Student: The target is the tail terminator from Leucobacter komagatae: MSIRAQLGADLEAALPERKFRVVPHLGAVDRLAKPLVQLEQGTVSPSPGASGLRNVGVRVHVVTHLDGITEAAEDAVDALVLEVLDALESLRYLIVGTATKEVWGDTHLSYVIETDTLTRKVQP

The starting nanobody, numbered sequentially along its chain, is: QVQLVESGGGLVQVGGSLRLSCVVSGSTALLPAIGWYRQAPGKRREMVADIVGIDDINYAGSVKGRFTISRDNAKKTSYLQMNNVKPEDTGVYYCRLERRPEYWGQGTQVTVSS

The predicted pose of the binder on its target:
Amino acid sequence: MSIRAQLGADLEAALPERKFRVVPHLGAVDRLAKPLVQLEQGTVSPSPGASGLRNVGVRVHVVTHLDGITEAAEDAVDALVLEVLDALESLRYLIVGTATKEVWGDTHLSYVIETDTLTRKVQP
Amino acid sequence: QVQLVESGGGLVQVGGSLRLSCVVSGSTALLPAIGWYRQAPGKRREMVADIVGIDDINYAGSVKGRFTISRDNAKKTSYLQMNNVKPEDTGVYYCRLERRPEYWGQGTQVTVSS
Repeated sequence: MSIRAQLGADLEAALPERKFRVVPHLGAVDRLAKPLVQLEQGTVSPSPGASGLRNVGVRVHVVTHLDGITEAAEDAVDALVLEVLDALESLRYLIVGTATKEVWGDTHLSYVIETDTLTRKVQP
Repeated sequence: QVQLVESGGGLVQVGGSLRLSCVVSGSTALLPAIGWYRQAPGKRREMVADIVGIDDINYAGSVKGRFTISRDNAKKTSYLQMNNVKPEDTGVYYCRLERRPEYWGQGTQVTVSS
């Protein structure tokens, strides 16, 4: 199971039931019936201080289901990101970093949360 | 401040069992890479077992099948269950948390006697 798939399953279990759609990959964002969380493995880098390990950066996109850049959409996404941050911080294998506000597909307010975990190098 | 405290070491007879504990304090990231190492007199410190990321567990060949590493995320604790111990398992056992920088405990002595 990929890091994205495992993180997606764990995050969905930690979030309020049926409130979020959690997708362990990037994809087109069209009409949304409920808030969306998408997972992107954005970086793979050396792990400082430890041979045999790699740092894996996973960007967590939190996208409001409300269309447009409005006060209501901004209030919604600001509340949503706090819920997602709480759930991510409950996952004991993640280092949770900064959440930054963005616009997804020119039509939805969102946050991108930087997270990191470690994985083992493949030995020959 | 991140601190690691090992416990559970002591004297154990050949073929016996012992459980080591490592309590981690001062970190909310908990245990992204936690492991156990050991050092016998006159030898280099060697890896015994570790857990990396999402439950990627590895064992040294000399302990595979006899030792089990685990973690309890709620207690911020890693365990090393040592079964069927042998004289070559004698040494100081250290826990290590990989973060920036890495952190080590002070070690706990394990002595296997006949």

All structures and outcomes here come from computation rather than experiment.

In the first round, is binding enhanced by the binder mutations Ala33→Leu and Glu102→Tyr?

Tutor: No, it is predicted to be diminished. They enlarge a CDR1 side chain and remove a CDR3 charge, but neither version settles reliably on the target, so contacts cannot explain the drop. The starting sequence remains the working design.

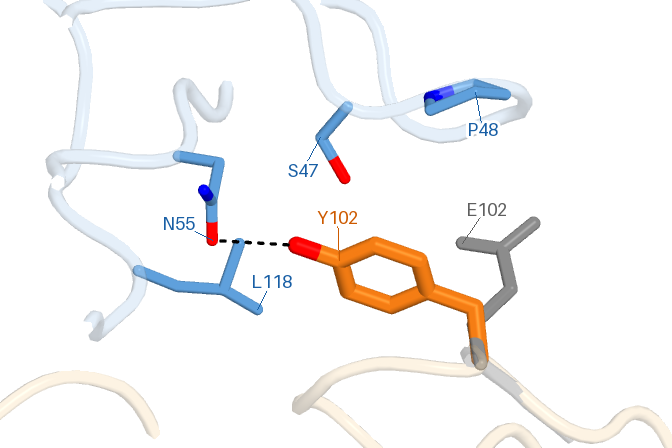
Binder Glu102→Tyr near target Ser47, Pro48, Asn55 and Leu118, with the old binder overlaid on the new pose, the old side chain gray, the new one orange and target residues blue. In every panel, a dashed line is a polar contact in that particular model; the text goes by what most predictions agree on, which may be fewer bonds.

Student: Does Ile54→Glu represent an improvement?

Tutor: No, a predicted regression. This CDR2 position may prefer a hydrophobic side chain to a charged one, though there is no dependable pose to show why.

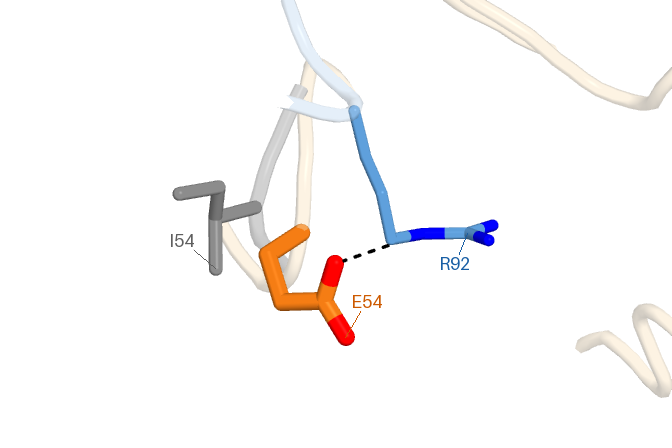
Binder Ile54→Glu near target Arg92, with the old binder overlaid on the new pose.

Student: Would Pro101→Gly help or hurt?

Tutor: Neither, really, in the prediction. Glycine should loosen the CDR3 backbone, but the binder's placement stays uncertain, and the mutation is not kept.

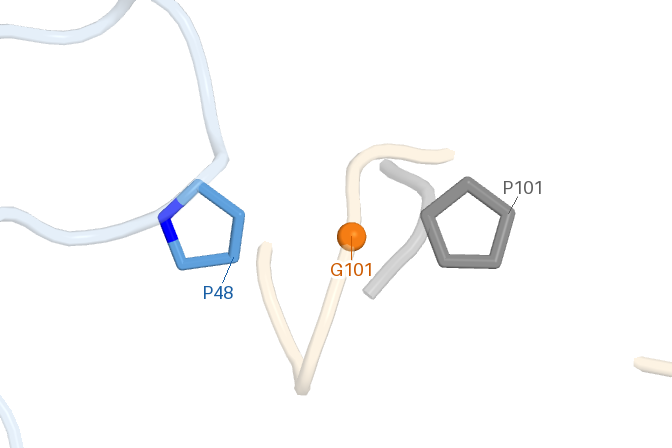
Binder Pro101→Gly near target Pro48.

Student: Are Ala29→Gly, Leu30→Ile and Arg96→Lys worth making?

Tutor: Not for binding; no change is expected. These are modest substitutions, two in CDR1 and one in CDR3, and the interface remains undefined. The working design stands.

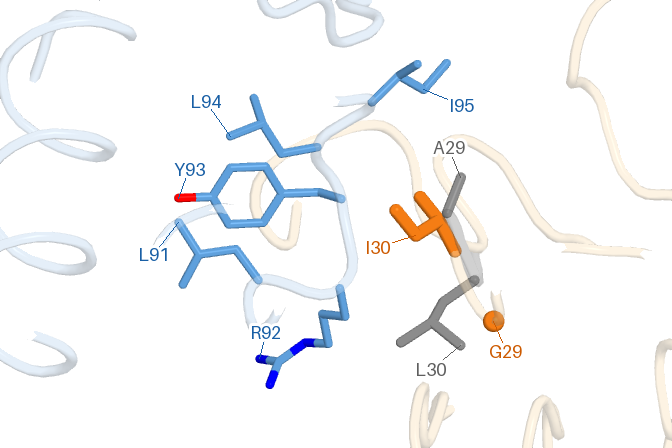
Binder Leu30→Ile and Ala29→Gly beside the target stretch from Leu91 to Ile95.

Student: Will the target be bound less tightly after Gly53→Lys and Arg100→Lys?

Tutor: Yes, less tightly, by prediction. CDR2 gains bulk and positive charge while CDR3 swaps one basic residue for another. Without a trustworthy pose, the cause stays open.

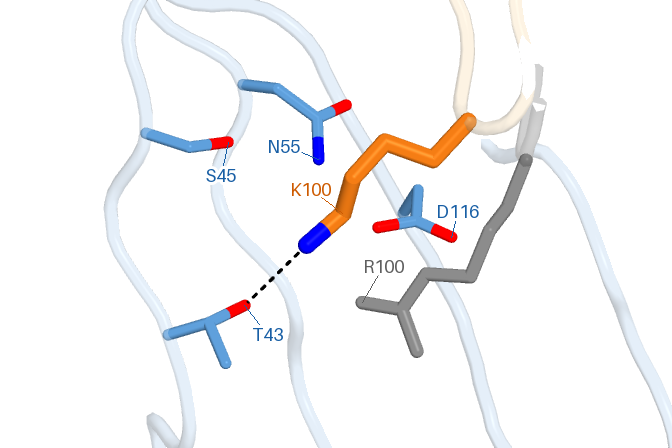
Binder Arg100→Lys near target Thr43, Ser45, Asn55 and Asp116, with the old binder overlaid on the new pose.

Student: With Ile54→Met, Arg99→Tyr and Glu102→Leu, is binding tighter or looser than in the working design?

Tutor: It is predicted to be tighter, and a well-defined pose emerges. In CDR2, Met54 nestles against target Ile3, Gln6, Leu7 and Tyr93, a largely hydrophobic patch that plausibly suits its flexible, nonpolar side chain. In CDR3, Tyr99 rests on target Ile95, while Leu102 makes no lasting contact. No single mutation can take the credit, and all three enter the working design.

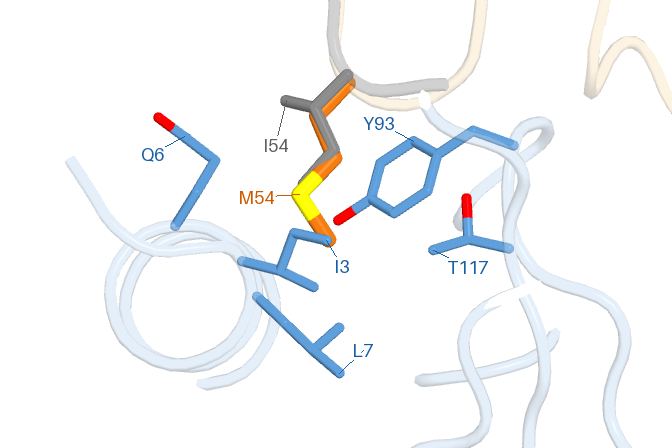
Binder Ile54→Met among target Ile3, Gln6, Leu7, Tyr93 and Thr117.

Student: Is binding enhanced by Pro32→Gln, Ala33→Trp and Val52→Tyr?

Tutor: No, predicted binding is greatly diminished. Beforehand, Val52 in CDR2 sits against target Leu53, Leu118, Thr119 and Arg120, and CDR1's Pro32 and Ala33 both graze target Leu118. Afterward, the binder has no reliable placement. Three larger side chains may overcrowd this surface.

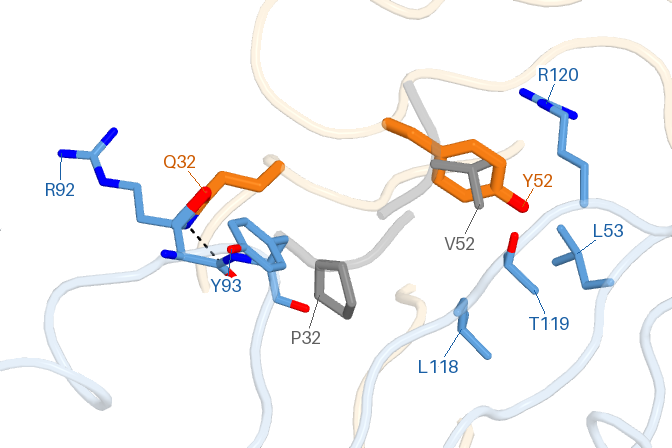
Binder Val52→Tyr and Pro32→Gln with target Leu53, Arg92, Tyr93, Leu118, Thr119 and Arg120.

Student: Is Leu31→Ile an improvement?

Tutor: No, modelled binding is neither better nor worse. This CDR1 residue's backbone hydrogen bond with target Arg92 gives way to a light touch. Binder Glu98 also loses its hydrogen bond to target Ser47, while binder Tyr99 gains packing on target Leu118. These changes may offset each other, and leucine stays.

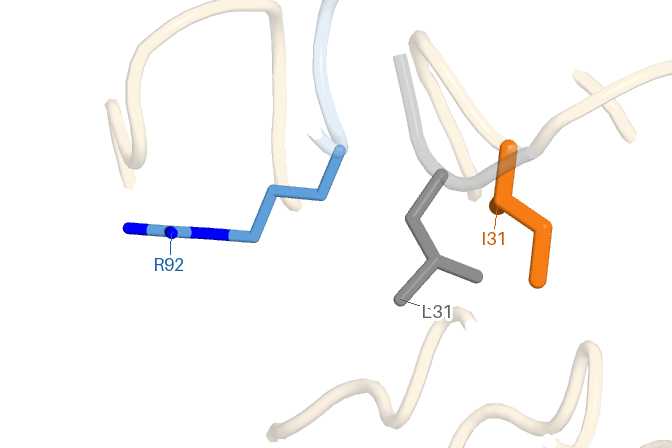
Binder Leu31→Ile beside target Arg92.

Student: Would Pro101→Gly help or hurt in the present working design?

Tutor: It is predicted to help, and it is kept. Neither residue holds a steady contact with the target, so contacts do not explain the gain. Perhaps flexibility in CDR3 matters only once the binder has a settled pose, which would fit this mutation's earlier neutral result.

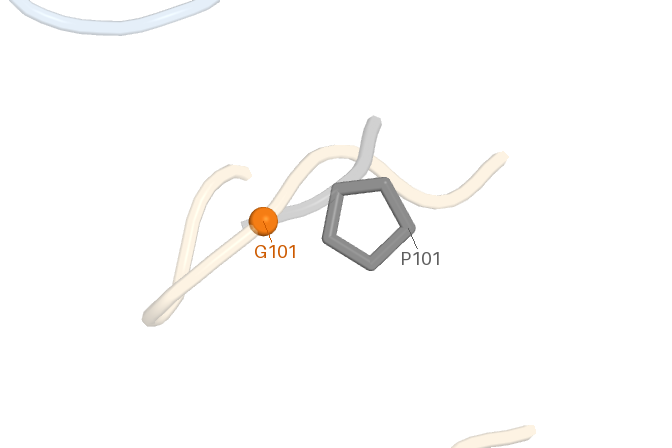
Binder Pro101→Gly, with no target residue close enough to be drawn.

Student: What about Leu30→Ser with Leu31→Met? Worth it?

Tutor: Probably, yes. A large gain in binding is predicted. Like the leucine before it, Ser30 lies against target Arg92, but it adds a hydrogen bond to the backbone of target Leu94, something a small hydroxyl side chain is well suited to.

Binder Leu31 by now only brushes target Arg92, and Met31 restores the bond between their backbones. Binder Pro32 also settles onto target Leu118. Both CDR1 mutations join the working design, their separate shares unknown.

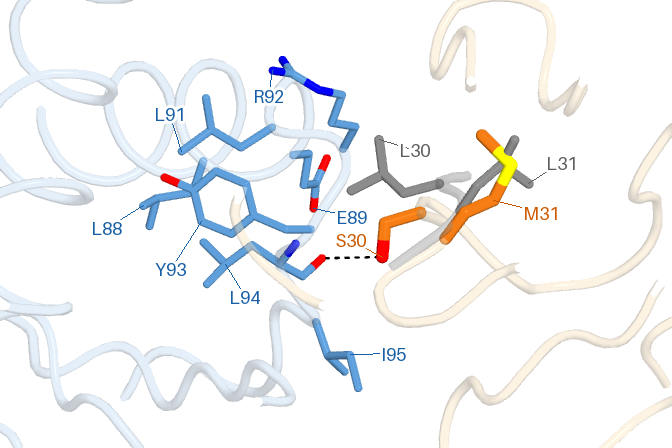
Binder Leu30→Ser and Leu31→Met near target residues including Arg92, Tyr93 and Leu94.

Student: Will the target be held less tightly after Arg100→Ser and Leu102→Ile?

Tutor: Yes, a looser hold is expected. In CDR3, Arg100 leans on target Ile95, whereas the short serine only skims target Pro48, Gly49 and Ile95. Binder Ile102 makes fuller contact with target Gly49 than leucine does, but binder Glu98 loses its packing there. The losses seem to outweigh the gain.

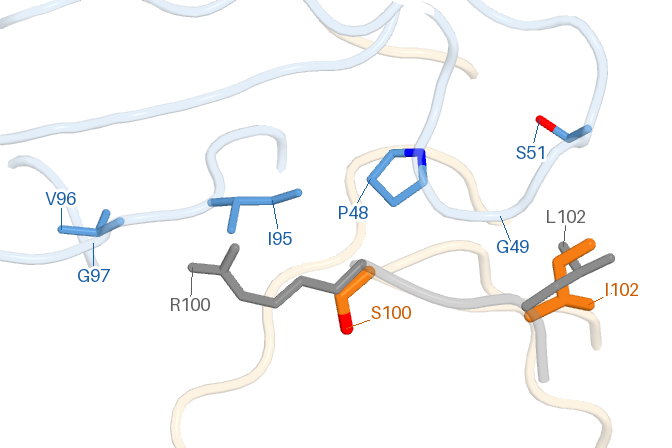
Binder Arg100→Ser and Leu102→Ile near target residues including Pro48, Gly49 and Ile95.

Student: Do Asp50→Asn, Asp56→Thr and Ile57→Phe make binding tighter or looser?

Tutor: Looser, according to the prediction. Both CDR2 aspartates form salt bridges with target Arg120, which neutral replacements cannot do. Thr56 still lies against that arginine but also loses a backbone hydrogen bond to it, while Asn50 and Phe57 have no stable contact. Lost charge pairing is the likely cause.

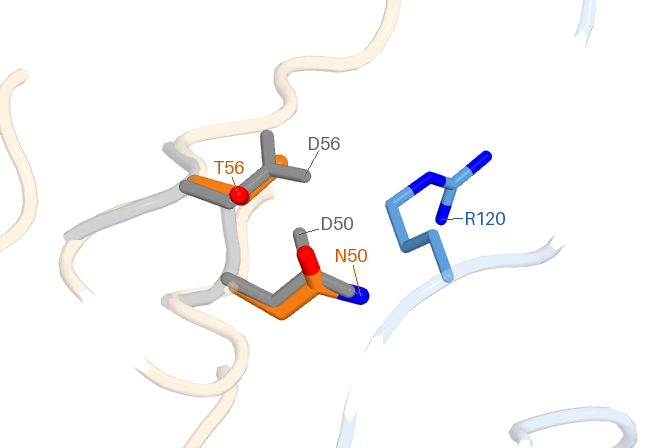
Binder Asp56→Thr and Asp50→Asn around target Arg120.

Student: Is binding enhanced by Ser30→Asp and Glu98→Gln?

Tutor: No, it is predicted to fall sharply, and the pose becomes uncertain. In the working design, Glu98 in CDR3 hydrogen-bonds to target Ser47, Ser51 and the Gly49 backbone, and a neutral amide may accept those bonds less well. Aspartate at binder position 30, lacking a hydroxyl, may also forfeit the bond to target Leu94. Either mutation could be responsible.

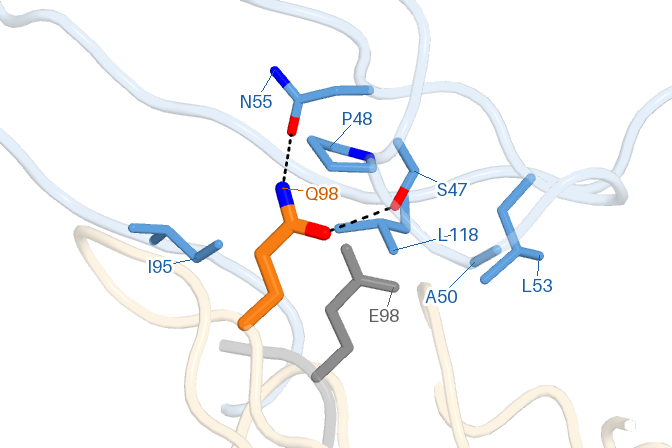
Binder Glu98→Gln near target residues including Ser47, Pro48, Ala50 and Leu118.

Student: Do Pro32→Met and Arg100→Tyr represent an improvement?

Tutor: No, a large computed regression. Met32 keeps proline's contacts with target Tyr93, Ile95 and Leu118 and adds Thr117, while Tyr100, like arginine, rests on target Ile95. The contacts do not account for the loss; proline's ring may be holding CDR1 in shape.

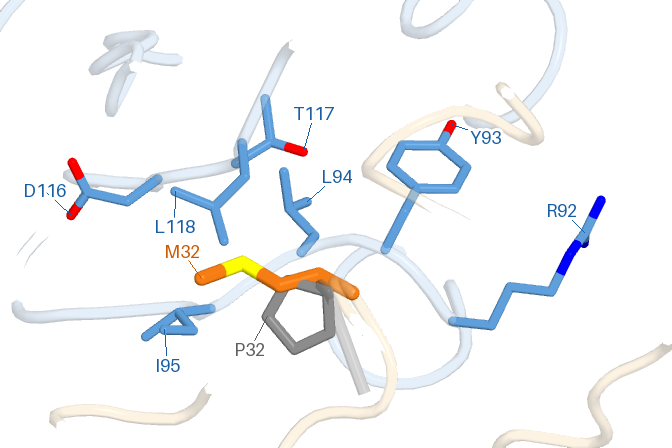
Binder Pro32→Met near target residues including Tyr93, Ile95, Thr117 and Leu118.

Student: Would Pro32→Met help or hurt alongside Ile57→Asp and Gly101→Gln?

Tutor: The set is predicted to hurt badly. Met32 again adds target Thr117, while binder positions 57 and 101 stay at the fringe. Elsewhere, binder Met31 loses its backbone bond with target Arg92, and binder Asp56 loses its salt bridge and packing with target Arg120. New hydrogen bonds from binder Ser30, Asp50 and Asp55 apparently do not compensate. Pro32→Met is a suspect in both rounds, but is never tried alone.

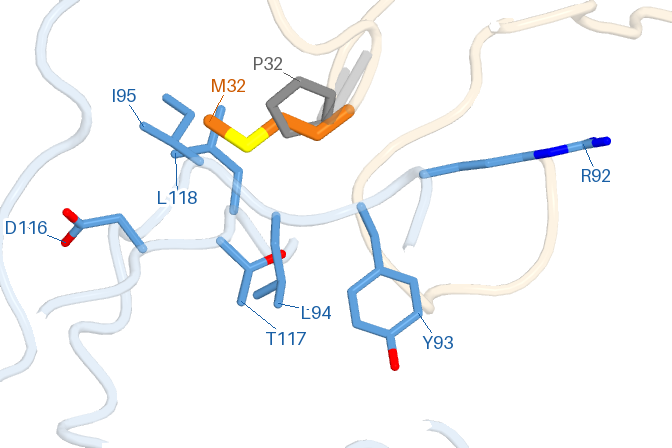
Binder Pro32→Met near target residues including Arg92, Tyr93, Thr117 and Leu118.

Student: Are Ser30→Val, Asp55→Gln and Ile57→Val worth making?

Tutor: Probably not; binding is predicted to drop steeply. Val30 meets target Tyr93 instead of Arg92 and lacks serine's bond to target Leu94. In CDR2, Gln55 gives up aspartate's salt bridge with target Arg92 and merely grazes target Gln6. Binder position 57 still just brushes target Arg120, so the lost polar contacts are the likelier explanation.

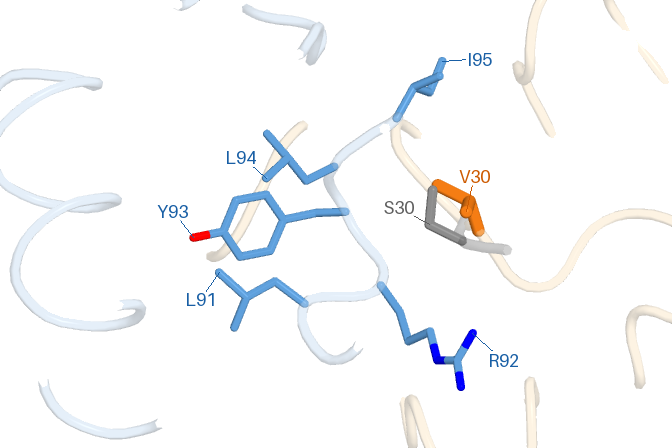
Binder Ser30→Val beside the target stretch from Leu91 to Ile95.

Student: Which design is best overall?

Tutor: The one carrying Leu30→Ser, Leu31→Met, Ile54→Met, Arg99→Tyr, Pro101→Gly and Glu102→Leu. It has a confidently modelled interface and is predicted to bind far better than the start: QVQLVESGGGLVQVGGSLRLSCVVSGSTASMPAIGWYRQAPGKRREMVADIVGMDDINYAGSVKGRFTISRDNAKKTSYLQMNNVKPEDTGVYYCRLEYRGLYWGQGTQVTVSS

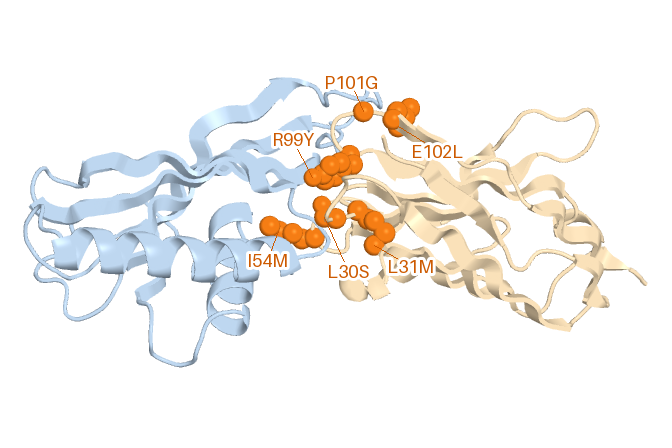
The whole final complex, with the target pale blue, the binder pale orange and side chains that differ from the start as orange spheres.

Student: What does this target want from a binder?

Tutor: The predictions favor nonpolar packing combined with specific polar contacts. For packing, they favor a flexible hydrophobic residue like binder Met54 against target Ile3, Leu7 and Tyr93, compact binder Pro32 and Val52 around target Leu118, and side chains long enough to reach target Ile95 at binder positions 99 and 100.

For polar contacts, they favor acidic binder Asp50 and Asp56 at target Arg120, binder Asp55 at target Arg92, and binder Glu98 at the target loop from Ser47 to Ser51. In CDR1, Ser30 and Met31 hydrogen-bond to the target's backbone, while Gly101 in CDR3 seems to help indirectly.

Although most mutations come in groups, the predictions argue against neutralizing those acids, replacing the hydroxyl at binder position 30, or adding bulk at 32, 33 and 52.